Designing a nanobody against an MmcQ/YjbR family protein

The target is an MmcQ/YjbR family DNA-binding protein from Planctomycetota. The site spans several of its strands and their neighbouring loops, and the binder is a nanobody of 113 residues.

Target sequence: MVRRLALAFPEAVESSHFDVADFRVRKKIFATIHPTGKSGALLRLGADQTSTLADSDPDTFKSAGGGVALIVQFARVGKAHYAHLIEQAWRAIAPKKALAARDARRGKT

Starting nanobody: EVQLVESGGGVVQPGGSLRLSCVASRIDIRYYYIAWYRQTPGNQRDWLATISNGGSTKYADSVKGRFTVSRDNAKNTVYLQMNSLRPEDTALYYCRDILNDYWGQGTLVTVSS

Folding the sequences together gives this model.
């Protein structure tokens, strides 16, 4: 599920080495799957949102690295909620062309 | 698998300096986020500093102005330069790959007269 969501974004590519998967746009990472496959990191959601999620649902969400990453437990997060968060992470680093391509594919005018 | 090995810990007098090293393997630190933490007995690991992909840095207030995180991409190594050390900086220091949730083994720093 995570890999499918990540790779659906324009210009998203996977770099998988030694049971570690990361998802990038133009060499910038926006998401990972941890080696266990049970959790992963999302980047650039912002310190306030990361802190709020970790405080409100600490079994699902943890802040890492002083708020630079949100660690998500895949078995606990709702599919729609995770889809929203990973898109935010991708949008934070995606170039304008990729953003426009995503918005056009979603049928926005 | 990702491996992180810390080194450079030791005994230093108050006001002294140390540089810690974190050598990474099986990841390219240019594209990853490496953080430093420290732990005293009976306590959780405290976040100190993060170096992000692209080299941006962030620091905990307790170490701002005294500690500097940096990296040498050619050696795949992250450094923690610790200046103006105080007895309360005595701890086991860890580096962490926060994207893949790997920790090093730790290196002990003792600040004592």
């Amino acid at each position: 599920m995570v890999r499918r969501l990540a790779l659906a974004f324009p210009e998203a590519v996977e770099s998988s080495h030694f049971d570690v998967a990361d998802f990038r746009v133009r060499k910038k990472i926006f998401a990972t799957i941890h080696p266990t496959g049970k959790s992963g990191a999302l980047l650039r959601l912002g310190a306030d949102q990361t802190s709020t999620l970790a405080d409100s649902d600490p079994d699902t969400f943890k802040s890492a690295g002083g708020g630079v990453a949100l660690i998500v437990q895949f078995a606990r997060v709702g599919k729609a909620h995770y889809a929203h968060l990973i898109e935010q992470a991708w949008r934070a680093i995606a170039p304008k062309k990729a953003l426009a391509a995503r918005d056009a594919r979603r049928g926005k005018t | 698998e990702v491996q992180l090995v810390e080194s450079g810990g030791g005994v230093v007098q108050p006001g002294g300096s140390l540089r810690l090293s974190c050598v990474a393997s099986r990841i390219d630190i240019r594209y990853y986020y490496i953080a430093w933490y420290r732990q005293t007995p009976g306590n959780q690991r405290d976040w100190l500093a993060t170096i992000s992909n692209g080299g941006s840095t962030k620091y905990a207030d307790s170490v701002k102005g005294r500690f500097t995180v940096s990296r040498d991409n050619a050696k795949n190594t992250v450094y923690l330069q610790m200046n103006s050390l105080r007895p309360e900086d005595t701890a086991l220091y860890y580096c962490r790959d926060i994207l893949n949730d790997y920790w090093g083994q730790g290196t002990l720093v003792t600040v004592s007269s």

On the target, the strands present His17, Val20, Ile29, Thr32, Ser39, Ala41, Leu43 and Val68, while the loops supply Phe18, His34, Pro35, Gly65 and Gly66. The nanobody meets the site with its three binding loops, CDR1 to CDR3, and part of its framework. Numbering is sequential along each chain and follows no antibody scheme.

Every structure here is predicted, and every binding outcome is inferred from those models without measurement. Each mutant is built on the best design so far, called the parent, and compared with it.

1. Would p.Arg96Tyr/p.Asn100Leu be a gain or a loss for binding? A predicted gain, and this mutant becomes the parent. In the binder's CDR3, Leu100 keeps the asparagine's contact with target Val20 and also reaches Pro35, a nonpolar pair that suits leucine. Position 96 only grazes target Ala64 and Ile71 with either side chain. Among other shifts, binder Ile98 gains a backbone hydrogen bond to target His34, while binder Tyr32 loses its bond to target Asp22. Leucine offers the more visible explanation, but the two swaps come together, so neither can claim the gain.

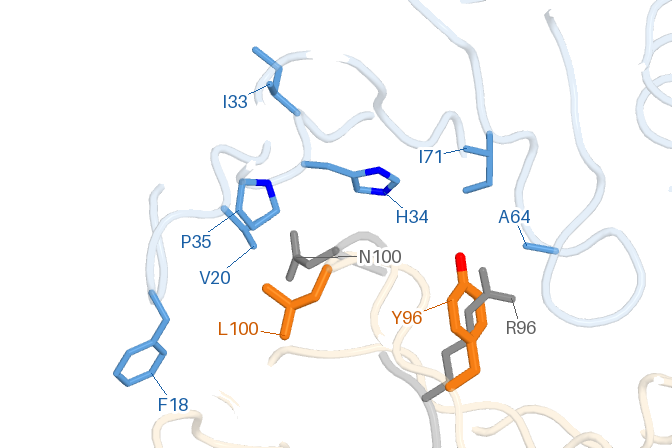
The p.Arg96Tyr/p.Asn100Leu swaps near target Val20, Pro35, Ala64 and Ile71, with old side chains gray, new ones orange and target residues blue. Throughout, dashed lines are the polar contacts of just the one model drawn; the discussion ignores those that don't recur across predictions.

2. If p.Tyr31Phe were made, would binding suffer? No, it is predicted to hold about steady, and the parent stays. Tyr31 in CDR1 rests against target His17, whereas phenylalanine, which lacks the hydroxyl, finds no lasting partner. That contact seems to matter little in this parent.

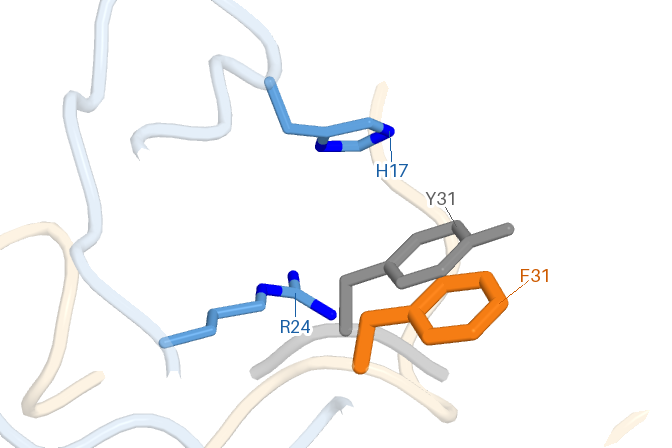
The p.Tyr31Phe swap beside target His17 and Arg24.

3. Would you expect p.Asp101Glu to destabilise the complex? No, the models suggest it is stabilised, and the swap is carried forward. Both acidic residues lie against target His34 from CDR3, but Glu101 adds a hydrogen bond to target Ser39. Its extra methylene probably supplies the reach while preserving the charge. Nearby, the backbone hydrogen bond to His34 passes from binder Ile98 to Leu100.

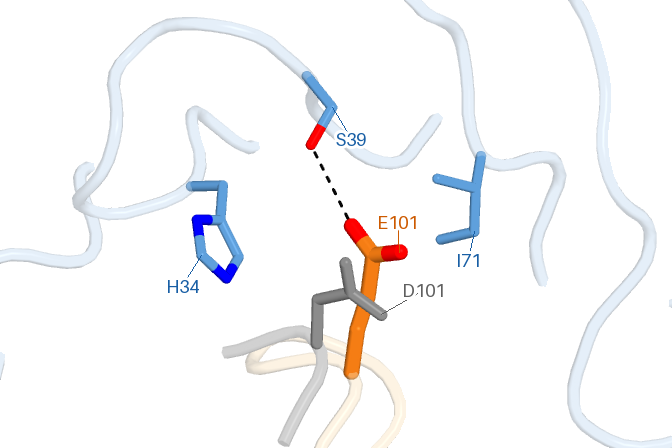
The p.Asp101Glu swap with target His34, Ser39 and Ile71.

4. How would you characterise the effect of p.Tyr31Ile/p.Tyr32Arg? Strongly unfavourable: predicted binding falls sharply, and the parent is kept. In CDR1, position 31 still touches target His17. Arg32 also touches and hydrogen-bonds to His17, but gives up the tyrosine's bond to that residue's backbone and its packing against target Val20. A flexible, charged chain may be a poor substitute for a ring here, although either swap could contribute.

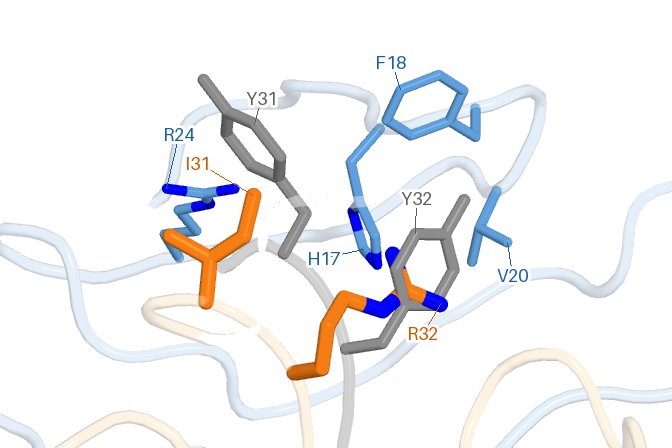
The p.Tyr31Ile/p.Tyr32Arg swaps with target His17, Phe18, Val20 and Arg24.

5. How does p.Leu100Ser stack up against the parent? Far behind it in predicted binding, so leucine stays. Serine preserves the backbone hydrogen bond to target His34 but loses the packing against target Val20 and Pro35, and some CDR1 contacts with target His17 and Phe18 also disappear. This single swap suggests that position 100 needs nonpolar bulk as well as a well-placed backbone.

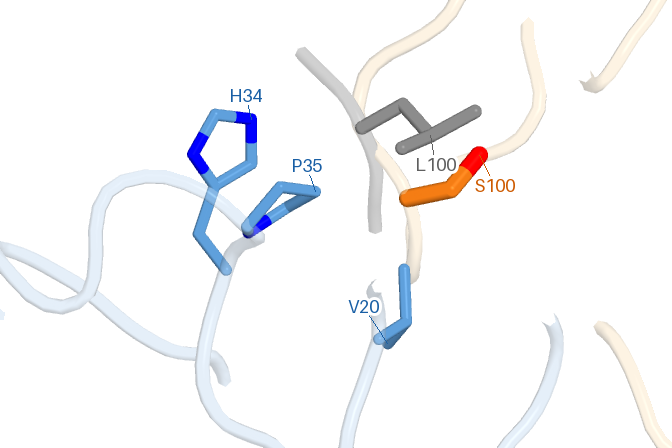
The p.Leu100Ser swap beside target Val20, His34 and Pro35.

6. Would p.Thr50His/p.Lys58Met be a gain or a loss? A large predicted loss, and neither swap is kept. These CDR2 positions face the target's glycine loop. His50, like threonine, hydrogen-bonds to the backbone of target Gly65 and touches Val68, but Met58 cannot donate the lysine's bond to the Gly66 backbone. Binder Trp47 also loses its bond to Gly65. A weaker hold on this loop is a plausible cause, though the share of each swap is unknown.

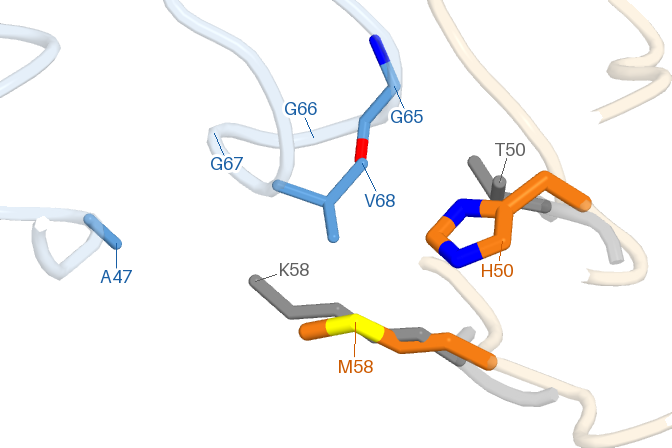
The p.Thr50His/p.Lys58Met swaps with target Gly65, Gly66 and Val68.

7. If p.Leu99Phe were made, would binding suffer? No, it is predicted to improve, and this mutant becomes the parent. Before the swap, Leu99 in CDR3 packs only against target Thr32. Phenylalanine keeps that contact and extends to target Val20, Ile29, Ala41 and Leu43, so the broad ring appears to fill this mostly hydrophobic patch more completely. Binder Asn53 also settles against Ile29, while binder Thr50 and Ile98 lose packing against target Val68 and Gly65, respectively.

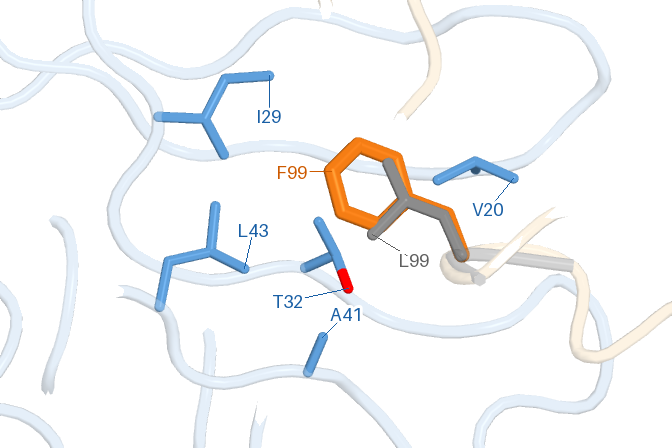
The p.Leu99Phe swap among target Val20, Ile29, Thr32, Ala41 and Leu43.

8. Would you expect p.Tyr31Arg/p.Tyr33Arg to destabilise the complex? Yes, severely according to the prediction, and the parent stands. In the parent's CDR1, Tyr31 meets target His17 and Tyr33 covers target Leu43 and Val68. The mutant cannot be placed reliably on the target, so its contacts are unknown. Putting a charge against that nonpolar pair could be costly, but this is an inference from the parent's structure.

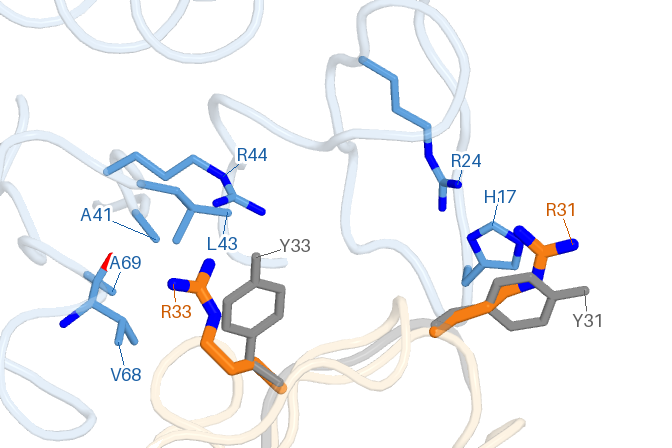
The p.Tyr31Arg/p.Tyr33Arg mutant laid onto the parent's pose, with target His17, Arg24, Leu43 and Val68.

9. What is the effect of p.Tyr33Val on binding? Unfavourable: modelled binding weakens, and tyrosine stays. Valine loses the ring's contact with target Leu43 and only brushes Val68, although binder Thr50 regains its own contact with Val68. Being hydrophobic is apparently not enough at position 33 if the side chain is too short to span both residues.

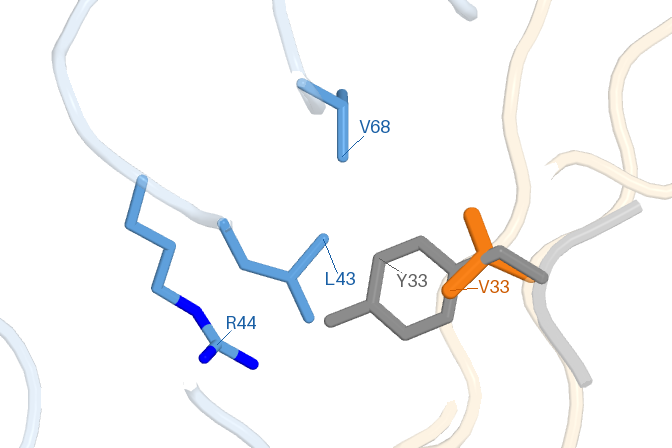
The p.Tyr33Val swap beside target Leu43, Arg44 and Val68.

10. How does p.Tyr31Ile compare with the parent? It falls behind in predicted binding and is set aside. Both side chains lie against target His17, so the contacts do not explain the loss. Since phenylalanine is tolerated in an earlier parent, a flat ring may suit this position better than a branched chain.

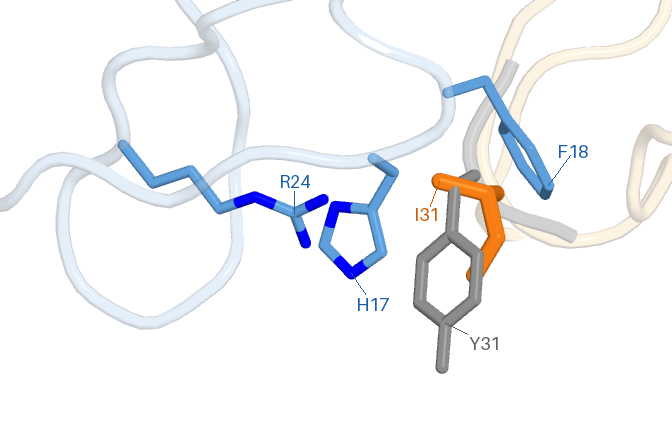
The p.Tyr31Ile swap with target His17, Phe18 and Arg24.

11. Would p.Asn53Phe be a gain or a loss? A large loss in the models, so asparagine remains. This CDR2 position touches target Ile29 before and after, and no change in contacts accounts for the drop. A bulky nonpolar ring may fit poorly near target Arg24 and Lys27, but that is conjecture.

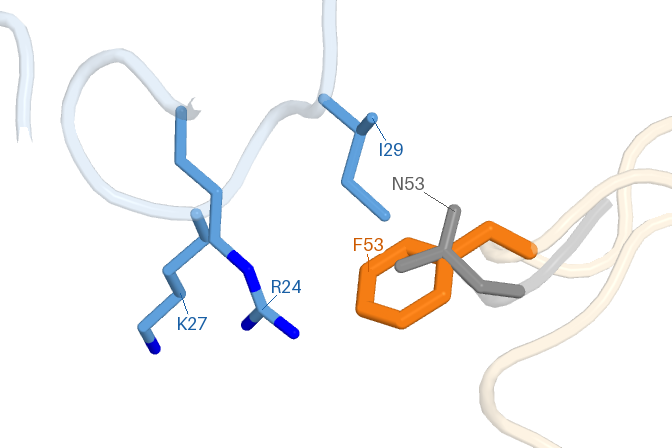
The p.Asn53Phe swap near target Arg24, Lys27 and Ile29.

12. If p.Asn53Ser/p.Lys58Tyr were made, would binding suffer? No, it is expected to stay roughly level, and the parent is unchanged. The smaller Ser53 retains only a glancing contact with target Ile29. Tyr58 gives up the lysine's hydrogen bond to the backbone of target Gly66 and leans on Val68 instead. The new packing may offset what is lost, though the pair hides the effect of each swap.

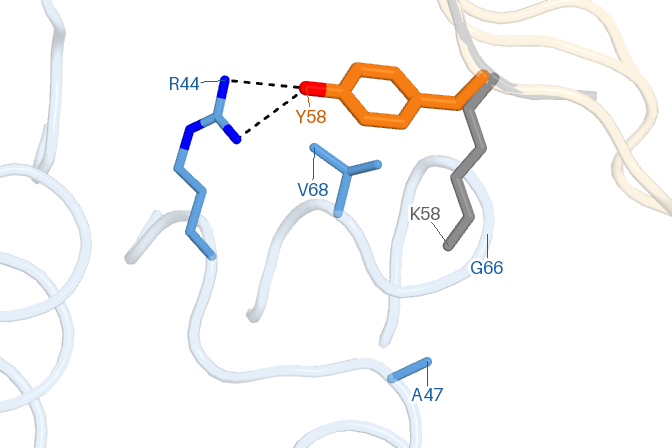
The p.Lys58Tyr swap with target Arg44, Ala47, Gly66 and Val68.

13. Would you expect p.Tyr96Glu/p.Leu100Glu to destabilise the complex? Yes, it is predicted to be much less stable, and both swaps are dropped. Position 96 loses its faint contacts with target Lys62 and Ala64. Glu100 still lies against target Val20 and Pro35 but loses the backbone bond to His34, and binder Glu101 no longer bonds to target Ser39. A carboxylate on a nonpolar patch, next to another acidic residue, is probably unfavourable, though Glu96 may add to the cost.

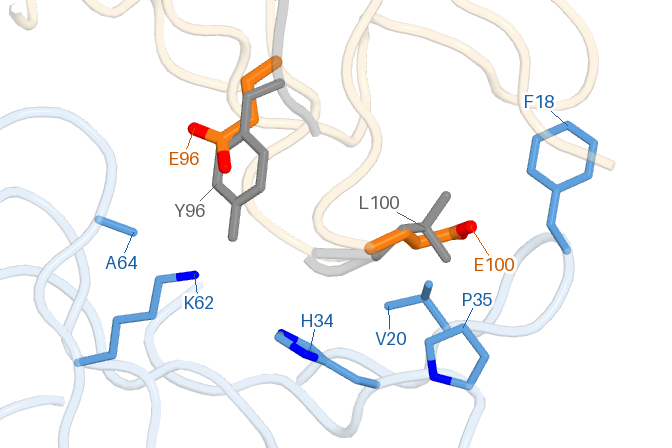
The p.Tyr96Glu/p.Leu100Glu swaps with target Val20, His34, Pro35, Lys62 and Ala64.

14. How would you characterise p.Tyr31Phe/p.Tyr32Asp? Unfavourable: computed binding suffers, and the parent is retained. Phe31 stays against target His17 and adds a backbone hydrogen bond to it. Asp32 hardly reaches His17, losing the tyrosine's hydrogen bond there and its packing against target Val20. Binder Asn53 also leaves target Ile29. Because p.Tyr31Phe alone is neutral in an earlier parent, the change at position 32 is the likelier cause.

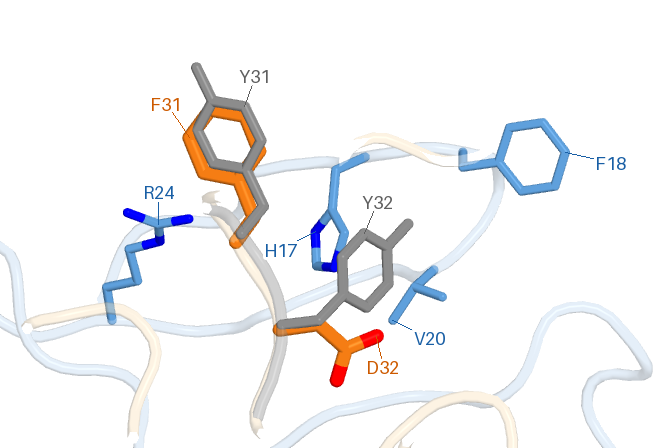
The p.Tyr31Phe/p.Tyr32Asp swaps beside target His17, Phe18, Val20 and Arg24.

15. How does p.Phe99Tyr stack up against the parent? Far behind it in the prediction, so phenylalanine stays. Phe99 sits among target Val20, Ile29, Thr32, Ala41 and Leu43, whereas the tyrosine mutant yields no dependable arrangement of the complex. The only addition is a hydroxyl, which presumably lacks room or a hydrogen-bonding partner in this patch.

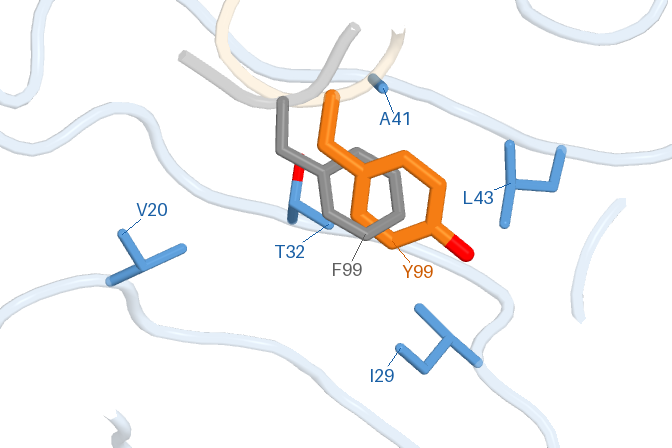
The p.Phe99Tyr swap among target Val20, Ile29, Thr32, Ala41 and Leu43.

16. Would p.Tyr33Asn be a gain or a loss? A large predicted loss, and the swap is not kept. Asparagine only skims target Leu43 and Val68, which tyrosine covers, and binder Asn53 loses touch with target Ile29. Like valine, asparagine is short, but it is also polar, which may explain why it fares worse on this hydrophobic surface.

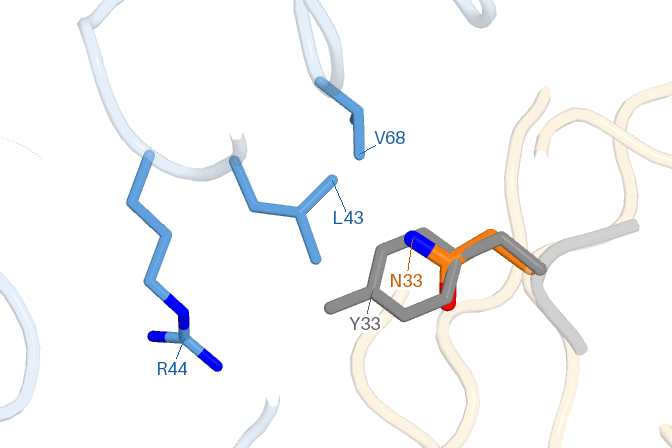
The p.Tyr33Asn swap beside target Leu43, Arg44 and Val68.

17. If p.Thr50Asp were made, would binding suffer? Yes, it is predicted to suffer badly, and threonine stays. Binder Thr50 hydrogen-bonds to the backbone of target Gly65, while the mutant's placement is too uncertain to assign contacts. A charged aspartate cannot donate a hydrogen bond as threonine does, and it may be repelled by the loop's carbonyl oxygens.

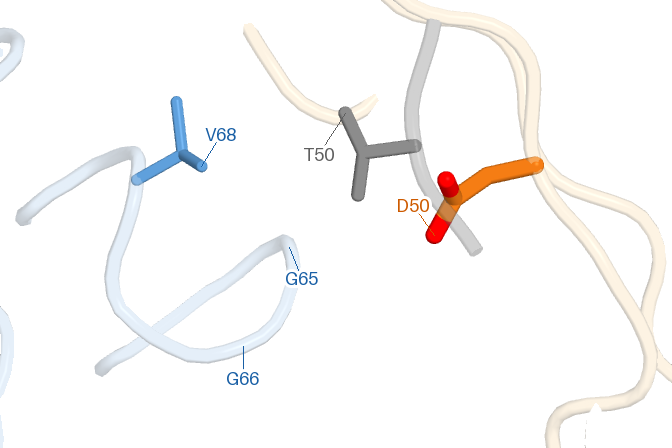
The p.Thr50Asp swap with target Gly65, Gly66 and Val68.

The best design overall is mutant 7, which carries p.Arg96Tyr/p.Leu99Phe/p.Asn100Leu/p.Asp101Glu relative to the start, all in CDR3. It is predicted to bind far better than the starting nanobody, and its interface is modelled with confidence.

Final nanobody: EVQLVESGGGVVQPGGSLRLSCVASRIDIRYYYIAWYRQTPGNQRDWLATISNGGSTKYADSVKGRFTVSRDNAKNTVYLQMNSLRPEDTALYYCYDIFLEYWGQGTLVTVSS

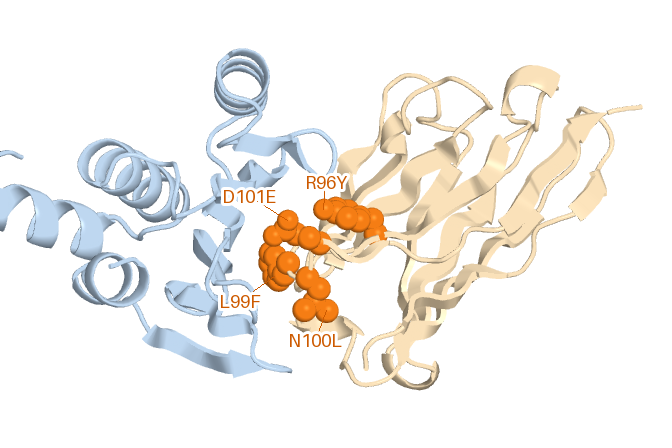
The whole final complex, with the target pale blue, the binder pale orange and the side chains that differ from the start as orange spheres.

Against this target, the predictions favour a CDR3 with a hydrophobic centre and a polar edge. Binder position 99 does best with phenylalanine on the patch around target Ile29 and Leu43. Position 100 suits a nonpolar chain such as leucine against target Val20 and Pro35, and position 101 suits glutamate, which reaches target Ser39. Binder Tyr96 is carried along with no separate evidence of benefit.

In CDR1, the models favour keeping the rings: Tyr32 against target His17 and Val20, Tyr33 across target Leu43 and Val68, and tyrosine or phenylalanine at 31. Binder Tyr37, Trp47, Thr50 and Lys58 hold the target's glycine loop through hydrogen bonds to its backbone, although tyrosine at 58 is tolerated alongside serine at 53. The predictions argue against a hydroxyl on the ring at 99, a small polar residue at 100, short side chains at 33, a bulky ring at 53 and aspartate at 50. Less directly, the paired swaps also warn against charge at 32, 33 and 100, where the binder meets nonpolar parts of the target.